# Side-chain preferences of a minibinder against a DUF2935 protein

The binder covered a largely hydrophobic surface of a DUF2935 domain-containing protein from Bacteroidota, formed by phenylalanine-rich helices and an adjoining C-terminal loop. The 63-residue minibinder met it mainly through its first and third helices.

Target sequence: MLKIHTINSGANPENNKPRIKSLPGEEMIQSWMDEVLFWQEEIFFYNRFLTMGLGNVPHELRPEIDQLSQEFESYHAEIIPAFIKSMEELMNREEIEAEVSQAVVGKLHKHRSNLRALKMRLFPLFSELFHCEIR

Starting binder: SSREAILKVLIEFLQYLKDKGFSEEIVDKIKEKAKELIENGYDVDDIIKRLIKFIKEANKEQQ

Predicted structure:
């Protein structure tokens, strides 16, 4: 159970100074963890799908497929595991500062946006790999 | 779970294909094949292999 600070050193609850009310609940941290763990599964699937489809790749598409596969592998092998570890360390703390939780939310937004951008490059490649003719 | 991720990813891709005007009949066949594979308990790599093969065969028949 997270321990909630009611008073900071040198702080008084009656001060008019805004307080960051902001130990995230266990439910919020779990929601963040669940989203990131799901990204890991999505990326694993993307990489497996690209790898297994490579045998039918037009030569012209190979460089973009290779680059995209490397970007997903970086997320799969390095970025997401490091982010999961940092969130696990937060879940082990009795107290989490508001600035720390804001930094985690910022990283979530950044990675969510980057993964969305990678996905927007991926789907046209999927359609080309399988010769999906548009009607 | 991994199977839920596969289904979500595939549905998103199939929606992309529909938006681009790809055959709804083929999209529906791919979706039903994916559900079948997931329900039959194949592992992730097997699901991917069978979907790739199925999609390629369906595209050849369309052509």
């Amino acid at each position: 159970m997270l321990k909630i600070h009611t008073i900071n050193s040198g702080a008084n609850p009656e001060n008019n100074k805004p307080r960051i009310k902001s130990l995230p609940g266990e439910e919020m941290i779990q929601s963040w963890m669940d989203e990131v763990l799901f990204w890991q599964e999505e990326i694993f699937f993307y990489n497996r799908f690209l790898t297994m489809g490579l045998g039918n790749v037009p030569h012209e598409l190979r460089p973009e497929i290779d680059q995209l596969s490397q970007e997903f592998e970086s997320y799969h092998a390095e970025i997401i595991p490091a982010f999961i570890k940092s969130m696990e360390e937060l879940m082990n703390r009795e107290e989490i500062e508001a600035e720390v939780s804001q930094a985690v939310v910022g990283k979530l937004h950044k990675h969510r946006s980057n993964l969305r951008a990678l996905k927007m490059r991926l789907f046209p490649l999927f359609s080309e790999l399988f010769h999906c003719e548009i009607r | 779970s991994s199977r839920e991720a596969i289904l979500k990813v595939l549905i998103e891709f199939l929606q992309y294909l529909k938006d681009k005007g790809f055959s709804e009949e083929i999209v529906d066949k791919i979706k039903e094949k994916a559900k079948e594979l997931i329900e039959n308990g194949y592992d992730v790599d097997d699901i991917i292999k069978r979907l790739i093969k199925f999609i390629k065969e369906a595209n050849k028949e369309q052509q």

Nothing was measured in the laboratory: all structures and outcomes were computed. Each trial modified the best design so far, called the template, and only edits that improved on it were carried forward.

## Helix 3 and its neighbours

The first trial, K56Q, replaced a binder lysine lying against target Phe130. The mutant looked like an improvement in the prediction and became the template. Gln56 kept that contact, reached His131 and hydrogen-bonded to the Leu129 backbone, suggesting that a neutral amide suited this edge of the site.

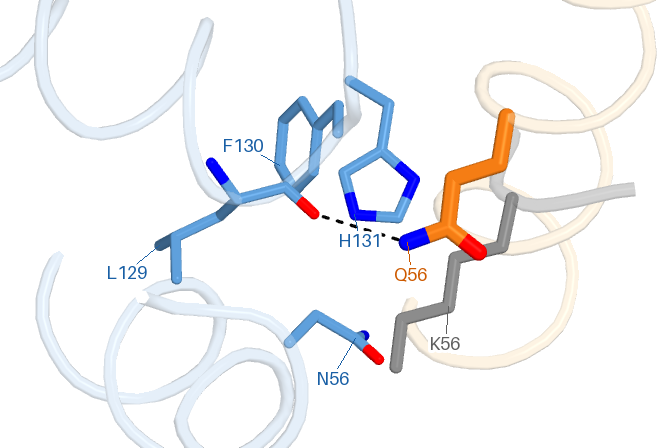
K56Q near target Leu129, Phe130 and His131, with the old side chain gray, the new one orange and target residues blue. Here and below, any dashes link polar atoms that lie close in one sampled model; the text goes by what most predictions agree on, which may be fewer bonds.

D45K reversed the charge of binder Asp45, which formed a salt bridge with target Arg48. Compared with the template, it produced looser predicted binding. Lys45 only grazed Arg48 and Met52, probably because an attraction had become a repulsion.

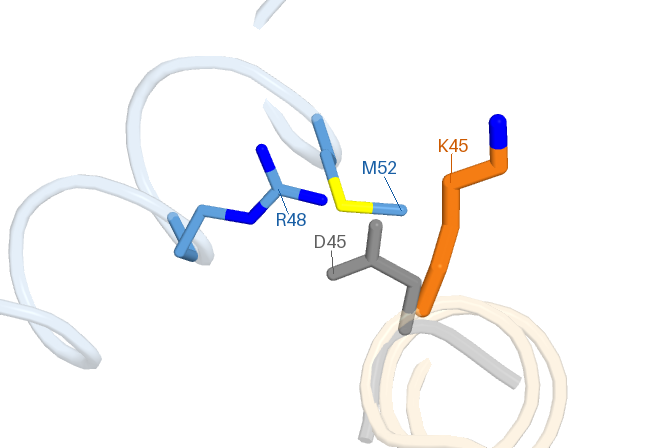
D45K beside target Arg48 and Met52.

I6D+D45Q altered the same salt bridge along with binder Ile6, which rested on target Phe45. Following these edits, the binder was expected to bind far less tightly, and no reliable placement emerged. A carboxylate against an aromatic ring was a plausible cost, although neither edit was tested alone.

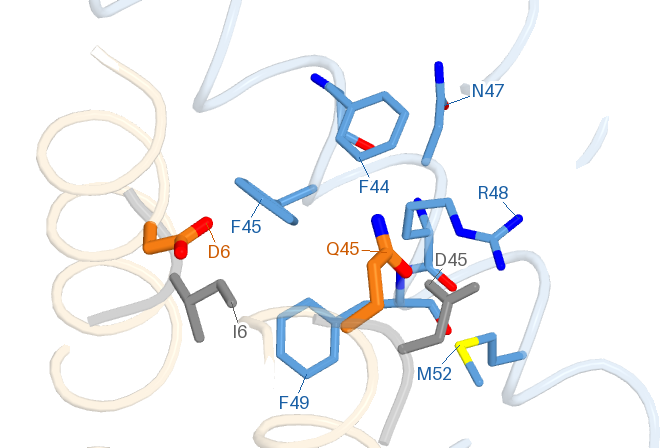
I6D+D45Q laid onto the earlier pose, near target Phe45, Arg48 and Met52.

## Helix 1 and the aromatic patch

E12F+F13L changed binder Glu12, which paired with target Lys119 and hydrogen-bonded to Tyr46, and binder Phe13, which nestled among Phe123, Phe126 and Phe130. The modelled mutant looked like a large step backward, with no dependable bound arrangement. Polar pairing and aromatic packing may both have suffered.

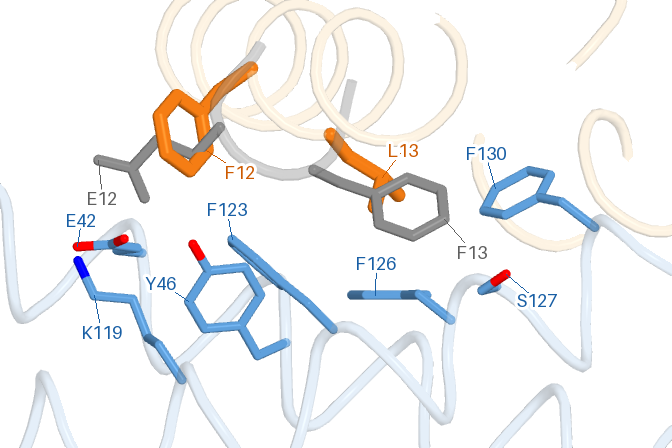
E12F+F13L among target Tyr46, Lys119, Phe123, Phe126 and Phe130.

L17D put a charge on binder Leu17, which touched target Cys132 and Ile134. It gave weaker predicted binding than the template. Asp17 hydrogen-bonded to Ser127 and His131, but these bonds apparently did not repay the lost hydrophobic contacts, which included that of binder Lys20 with Ile134.

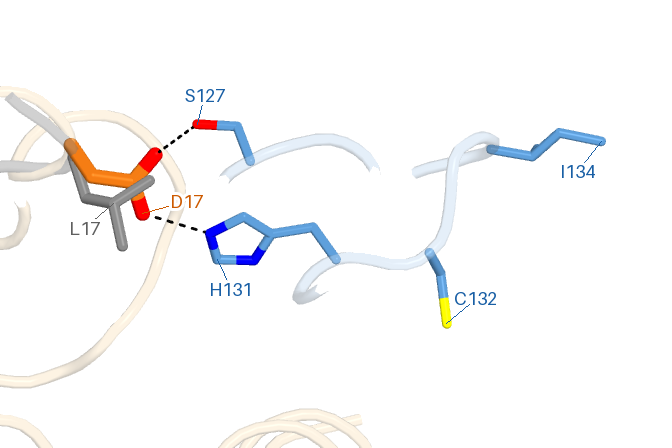
L17D near target Ser127, His131, Cys132 and Ile134.

E12V+F13L again removed the binder's glutamate facing Lys119 and its ring within the phenylalanine cluster. Following these edits, the binder was expected to hold less tightly. Val12 made little contact, and Leu13 retained Phe123 and Phe126 but lost Phe130. Since the loss was smaller than with E12F+F13L, position 12 seemed to tolerate valine better than a bulky ring.

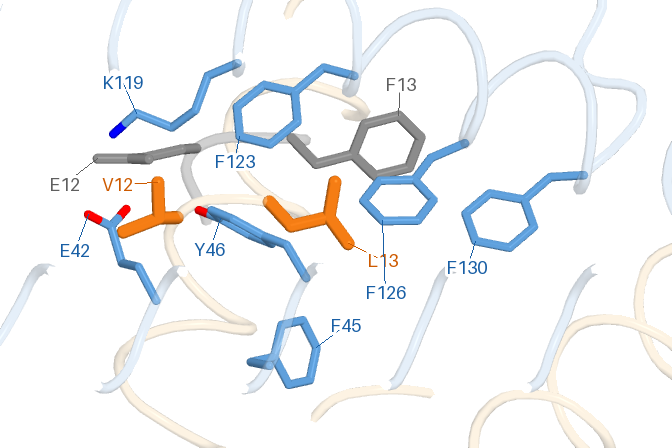
E12V+F13L near target Lys119, Phe123, Phe126 and Phe130.

Y16E replaced the binder tyrosine spanning target Phe123, Pro124 and Ile134. This looked like a major setback in the prediction, which could not settle on a complex. A charged side chain was presumably a poor cover for that nonpolar patch.

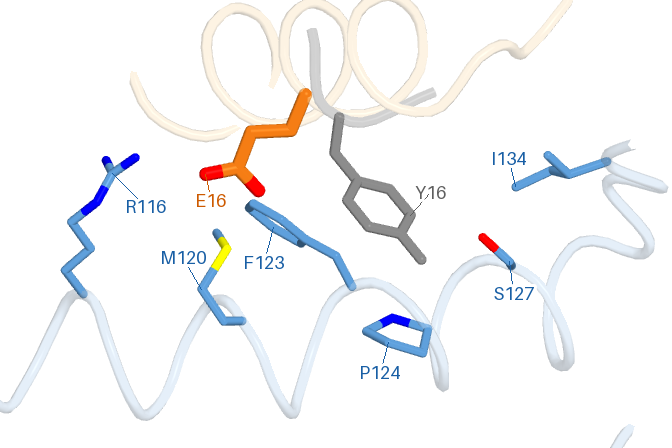
Y16E laid onto the earlier pose, near target Phe123, Pro124 and Ile134.

S2L+E12Y changed binder Ser2, a loop residue touching target Phe45, and the Lys119 partner Glu12. The pair produced much looser computed binding and no trustworthy placement. This agreed with a ring being unwelcome at position 12, though Leu2 could have contributed.

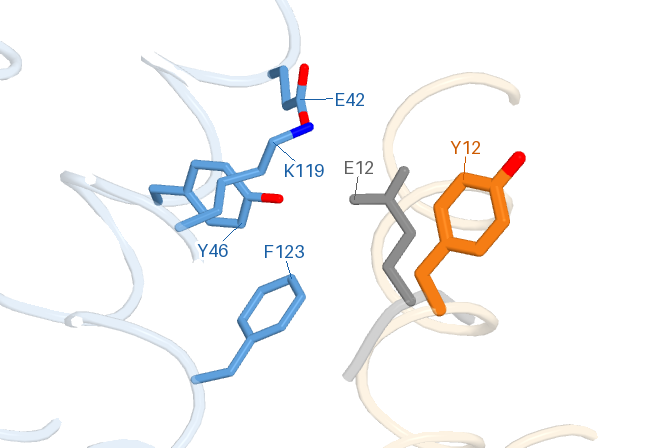
E12Y near target Glu42, Tyr46, Lys119 and Phe123.

## Polar contacts and helix packing

D45T shortened the binder's salt-bridge partner for Arg48 to a neutral residue. The variant was expected to bind about as tightly as the template and was not retained. Thr45 hydrogen-bonded to Arg48, suggesting that a polar partner sufficed without a negative charge.

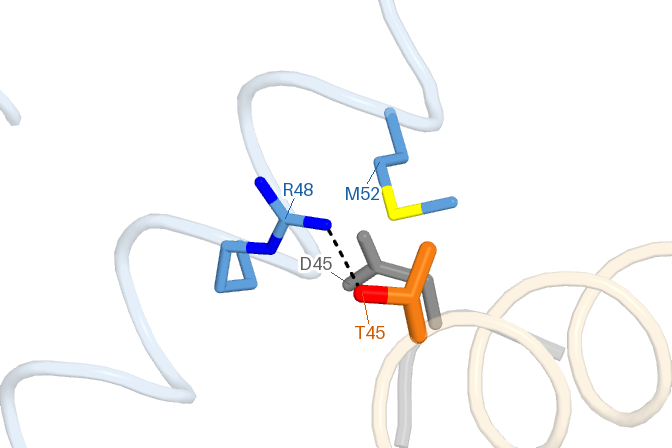
D45T beside target Arg48 and Met52.

I6M+Y16F made conservative changes to binder Ile6, on target Phe45, and Tyr16, on the Phe123 patch. The modelled mutant looked like a step backward. Both new residues kept their predecessors' partners, so the contacts offered little explanation, although binder Ser2 lost Phe45 and Leu17 lost Ile134.

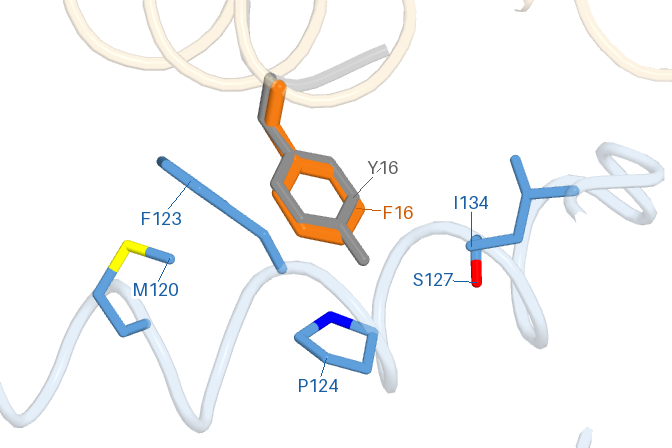
Y16F near target Phe123, Pro124 and Ile134.

V9G+N59S trimmed binder Val9, which contacted target Glu42, Tyr46 and Phe49, and Asn59, which hydrogen-bonded to the backbone of Phe130 and His131. Together they produced tighter predicted binding and became the new template. Gly9 made scant contact and Ser59 kept the Phe130 bond, while binder Ser2 gained a hydrogen bond to Glu41, and Lys20 a backbone bond to Arg135. Smaller residues may have let the binder settle differently, but neither edit could be credited alone.

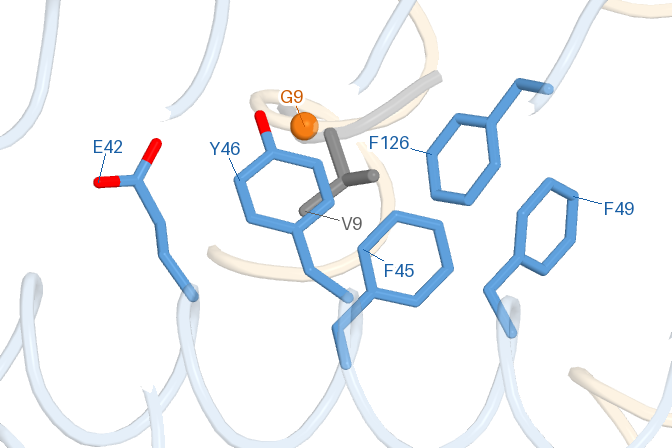
V9G near target Glu42, Phe45, Tyr46 and Phe49.

## The C-terminal loop and adjacent helical surface

F22I+Q56H replaced binder Phe22, a loop residue against target Cys132, and Gln56, against Phe130. Following these edits, the binder was expected to bind far more weakly. His56 hydrogen-bonded to the Phe130 backbone, but Ile22 merely brushed Glu133 and binder Leu17 also left Cys132. Uncovering that cysteine was a possible cause, though the edits were not separated.

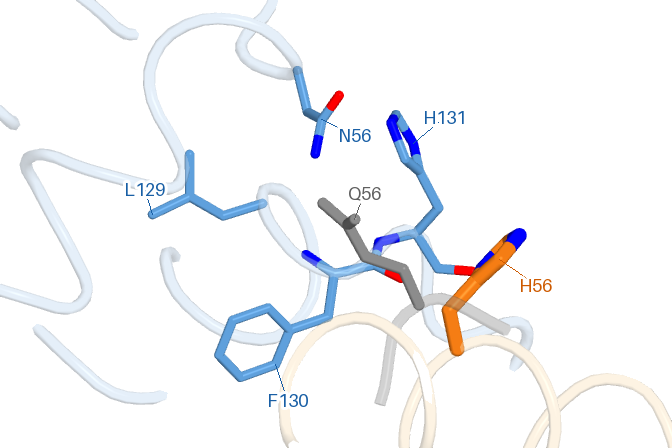
Q56H near target Leu129, Phe130 and His131.

Y16I substituted a branched aliphatic residue for the binder ring over Phe123, Pro124 and Ile134. It looked like a severe loss in the prediction, with no credible docking. Hydrophobicity alone seemed insufficient, and the ring's reach and flat shape probably mattered.

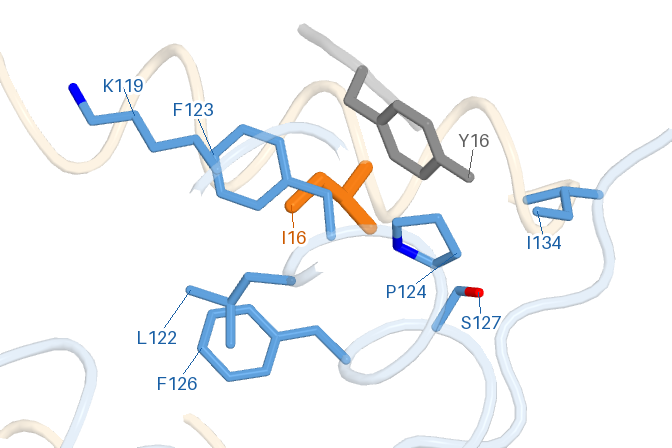
Y16I laid onto the earlier pose, near target Phe123, Pro124 and Ile134.

F22K changed only the binder ring that lay against Cys132. It produced much looser predicted binding than the template. Lys22 touched Ile134 instead, and the backbone bond between binder Lys20 and Arg135 disappeared. Phenylalanine thus appeared to help hold the target's loop in place.

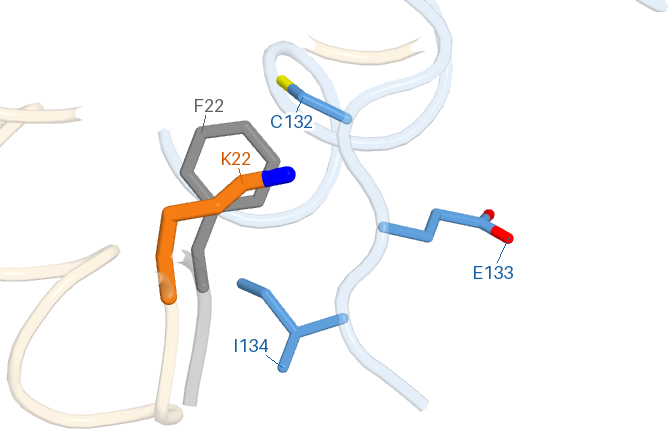
F22K beside target Cys132, Glu133 and Ile134.

L10W+L17Y enlarged binder Leu10, at the fringe of target Phe45, and Leu17, on Cys132. The binder was then expected to bind far less tightly and could not be placed reliably. Either ring might have crowded the interface or disturbed the binder's own fold.

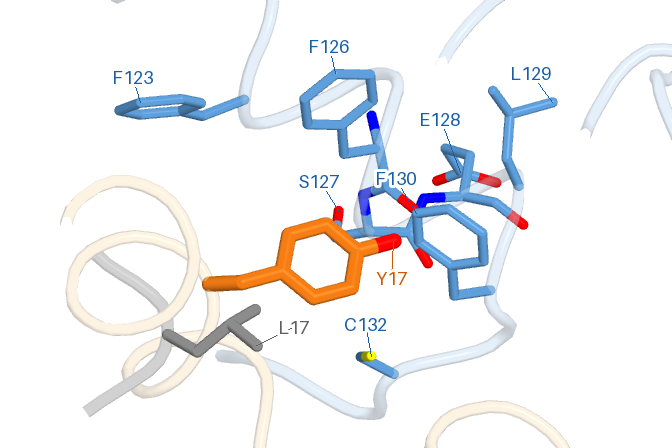
L17Y laid onto the earlier pose, near target Ser127, Phe130 and Cys132.

Y16Q placed a neutral amide where the binder's tyrosine covered the Phe123 patch. The modelled mutant looked much worse, and its position was uncertain. As with glutamate and isoleucine, loss of the aromatic ring was the likely cause.

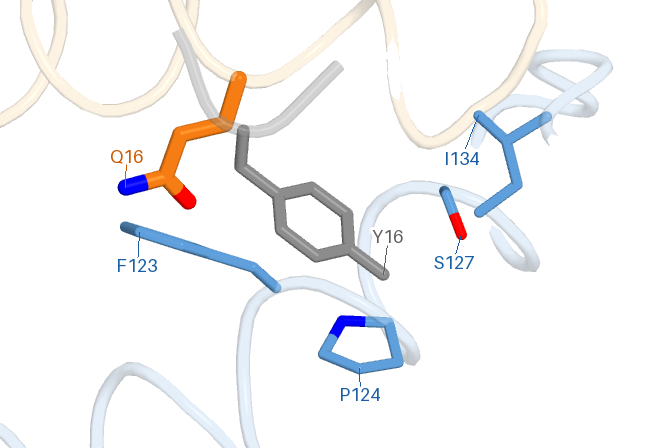
Y16Q laid onto the earlier pose, near target Phe123, Pro124 and Ile134.

K8N replaced binder Lys8, which leaned on target Phe38 and formed a salt bridge with Glu42, close to the like-charged Lys119. It produced tighter predicted binding and was retained. Asn8 kept Phe38 and hydrogen-bonded to Glu42, while binder Leu10 gained contact with Phe45. The amide probably preserved the polar link without repelling Lys119.

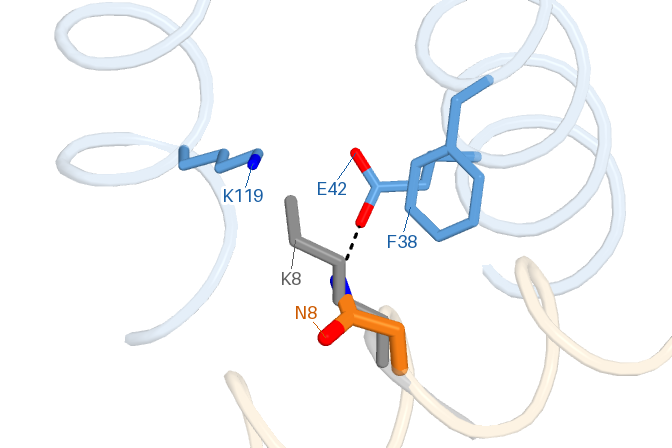
K8N among target Phe38, Glu42 and Lys119.

## The resulting interface

The best design carried K8N+V9G+K56Q+N59S. It was predicted to bind far better than the starting design, with a confidently modelled interface.

Final binder: SSREAILNGLIEFLQYLKDKGFSEEIVDKIKEKAKELIENGYDVDDIIKRLIKFIQEASKEQQ

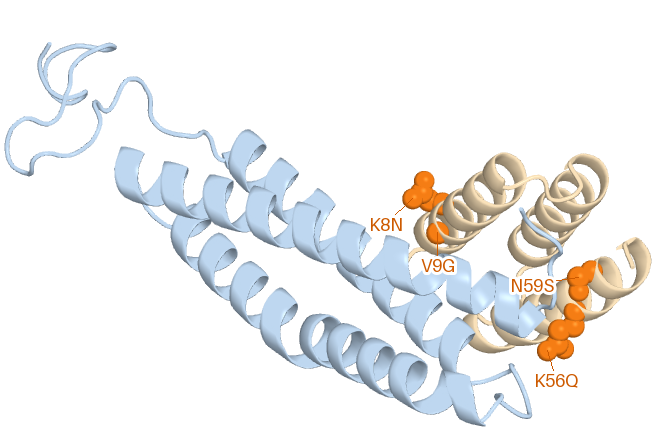
The final complex, with the target pale blue, the binder pale orange and changed side chains as orange spheres.

The predictions favored a hydrophobic centre: binder Tyr16 over target Phe123, Pro124 and Ile134, Phe13 within the phenylalanine cluster, and Leu17 and Phe22 against Cys132. The evidence was clearest for Tyr16, Leu17 and Phe22, which were each edited alone. Binder Ile48, Ile52 and Ile55 covered target Phe49 and its neighbours but were never varied.

Around that centre, the predictions favored neutral amides at binder positions 8 and 56, aspartate or threonine at 45 facing Arg48, and the small Gly9 and Ser59 as a pair. Glu12 opposite Lys119 and Ile6 on Phe45 seemed worth keeping, though both were changed only in combinations. They disfavored lysine near target Arg48 or Lys119, charges at positions 16, 17 and 22, loss of the ring at 16 or 22 and, more tentatively, bulky rings at 10, 12 and 17.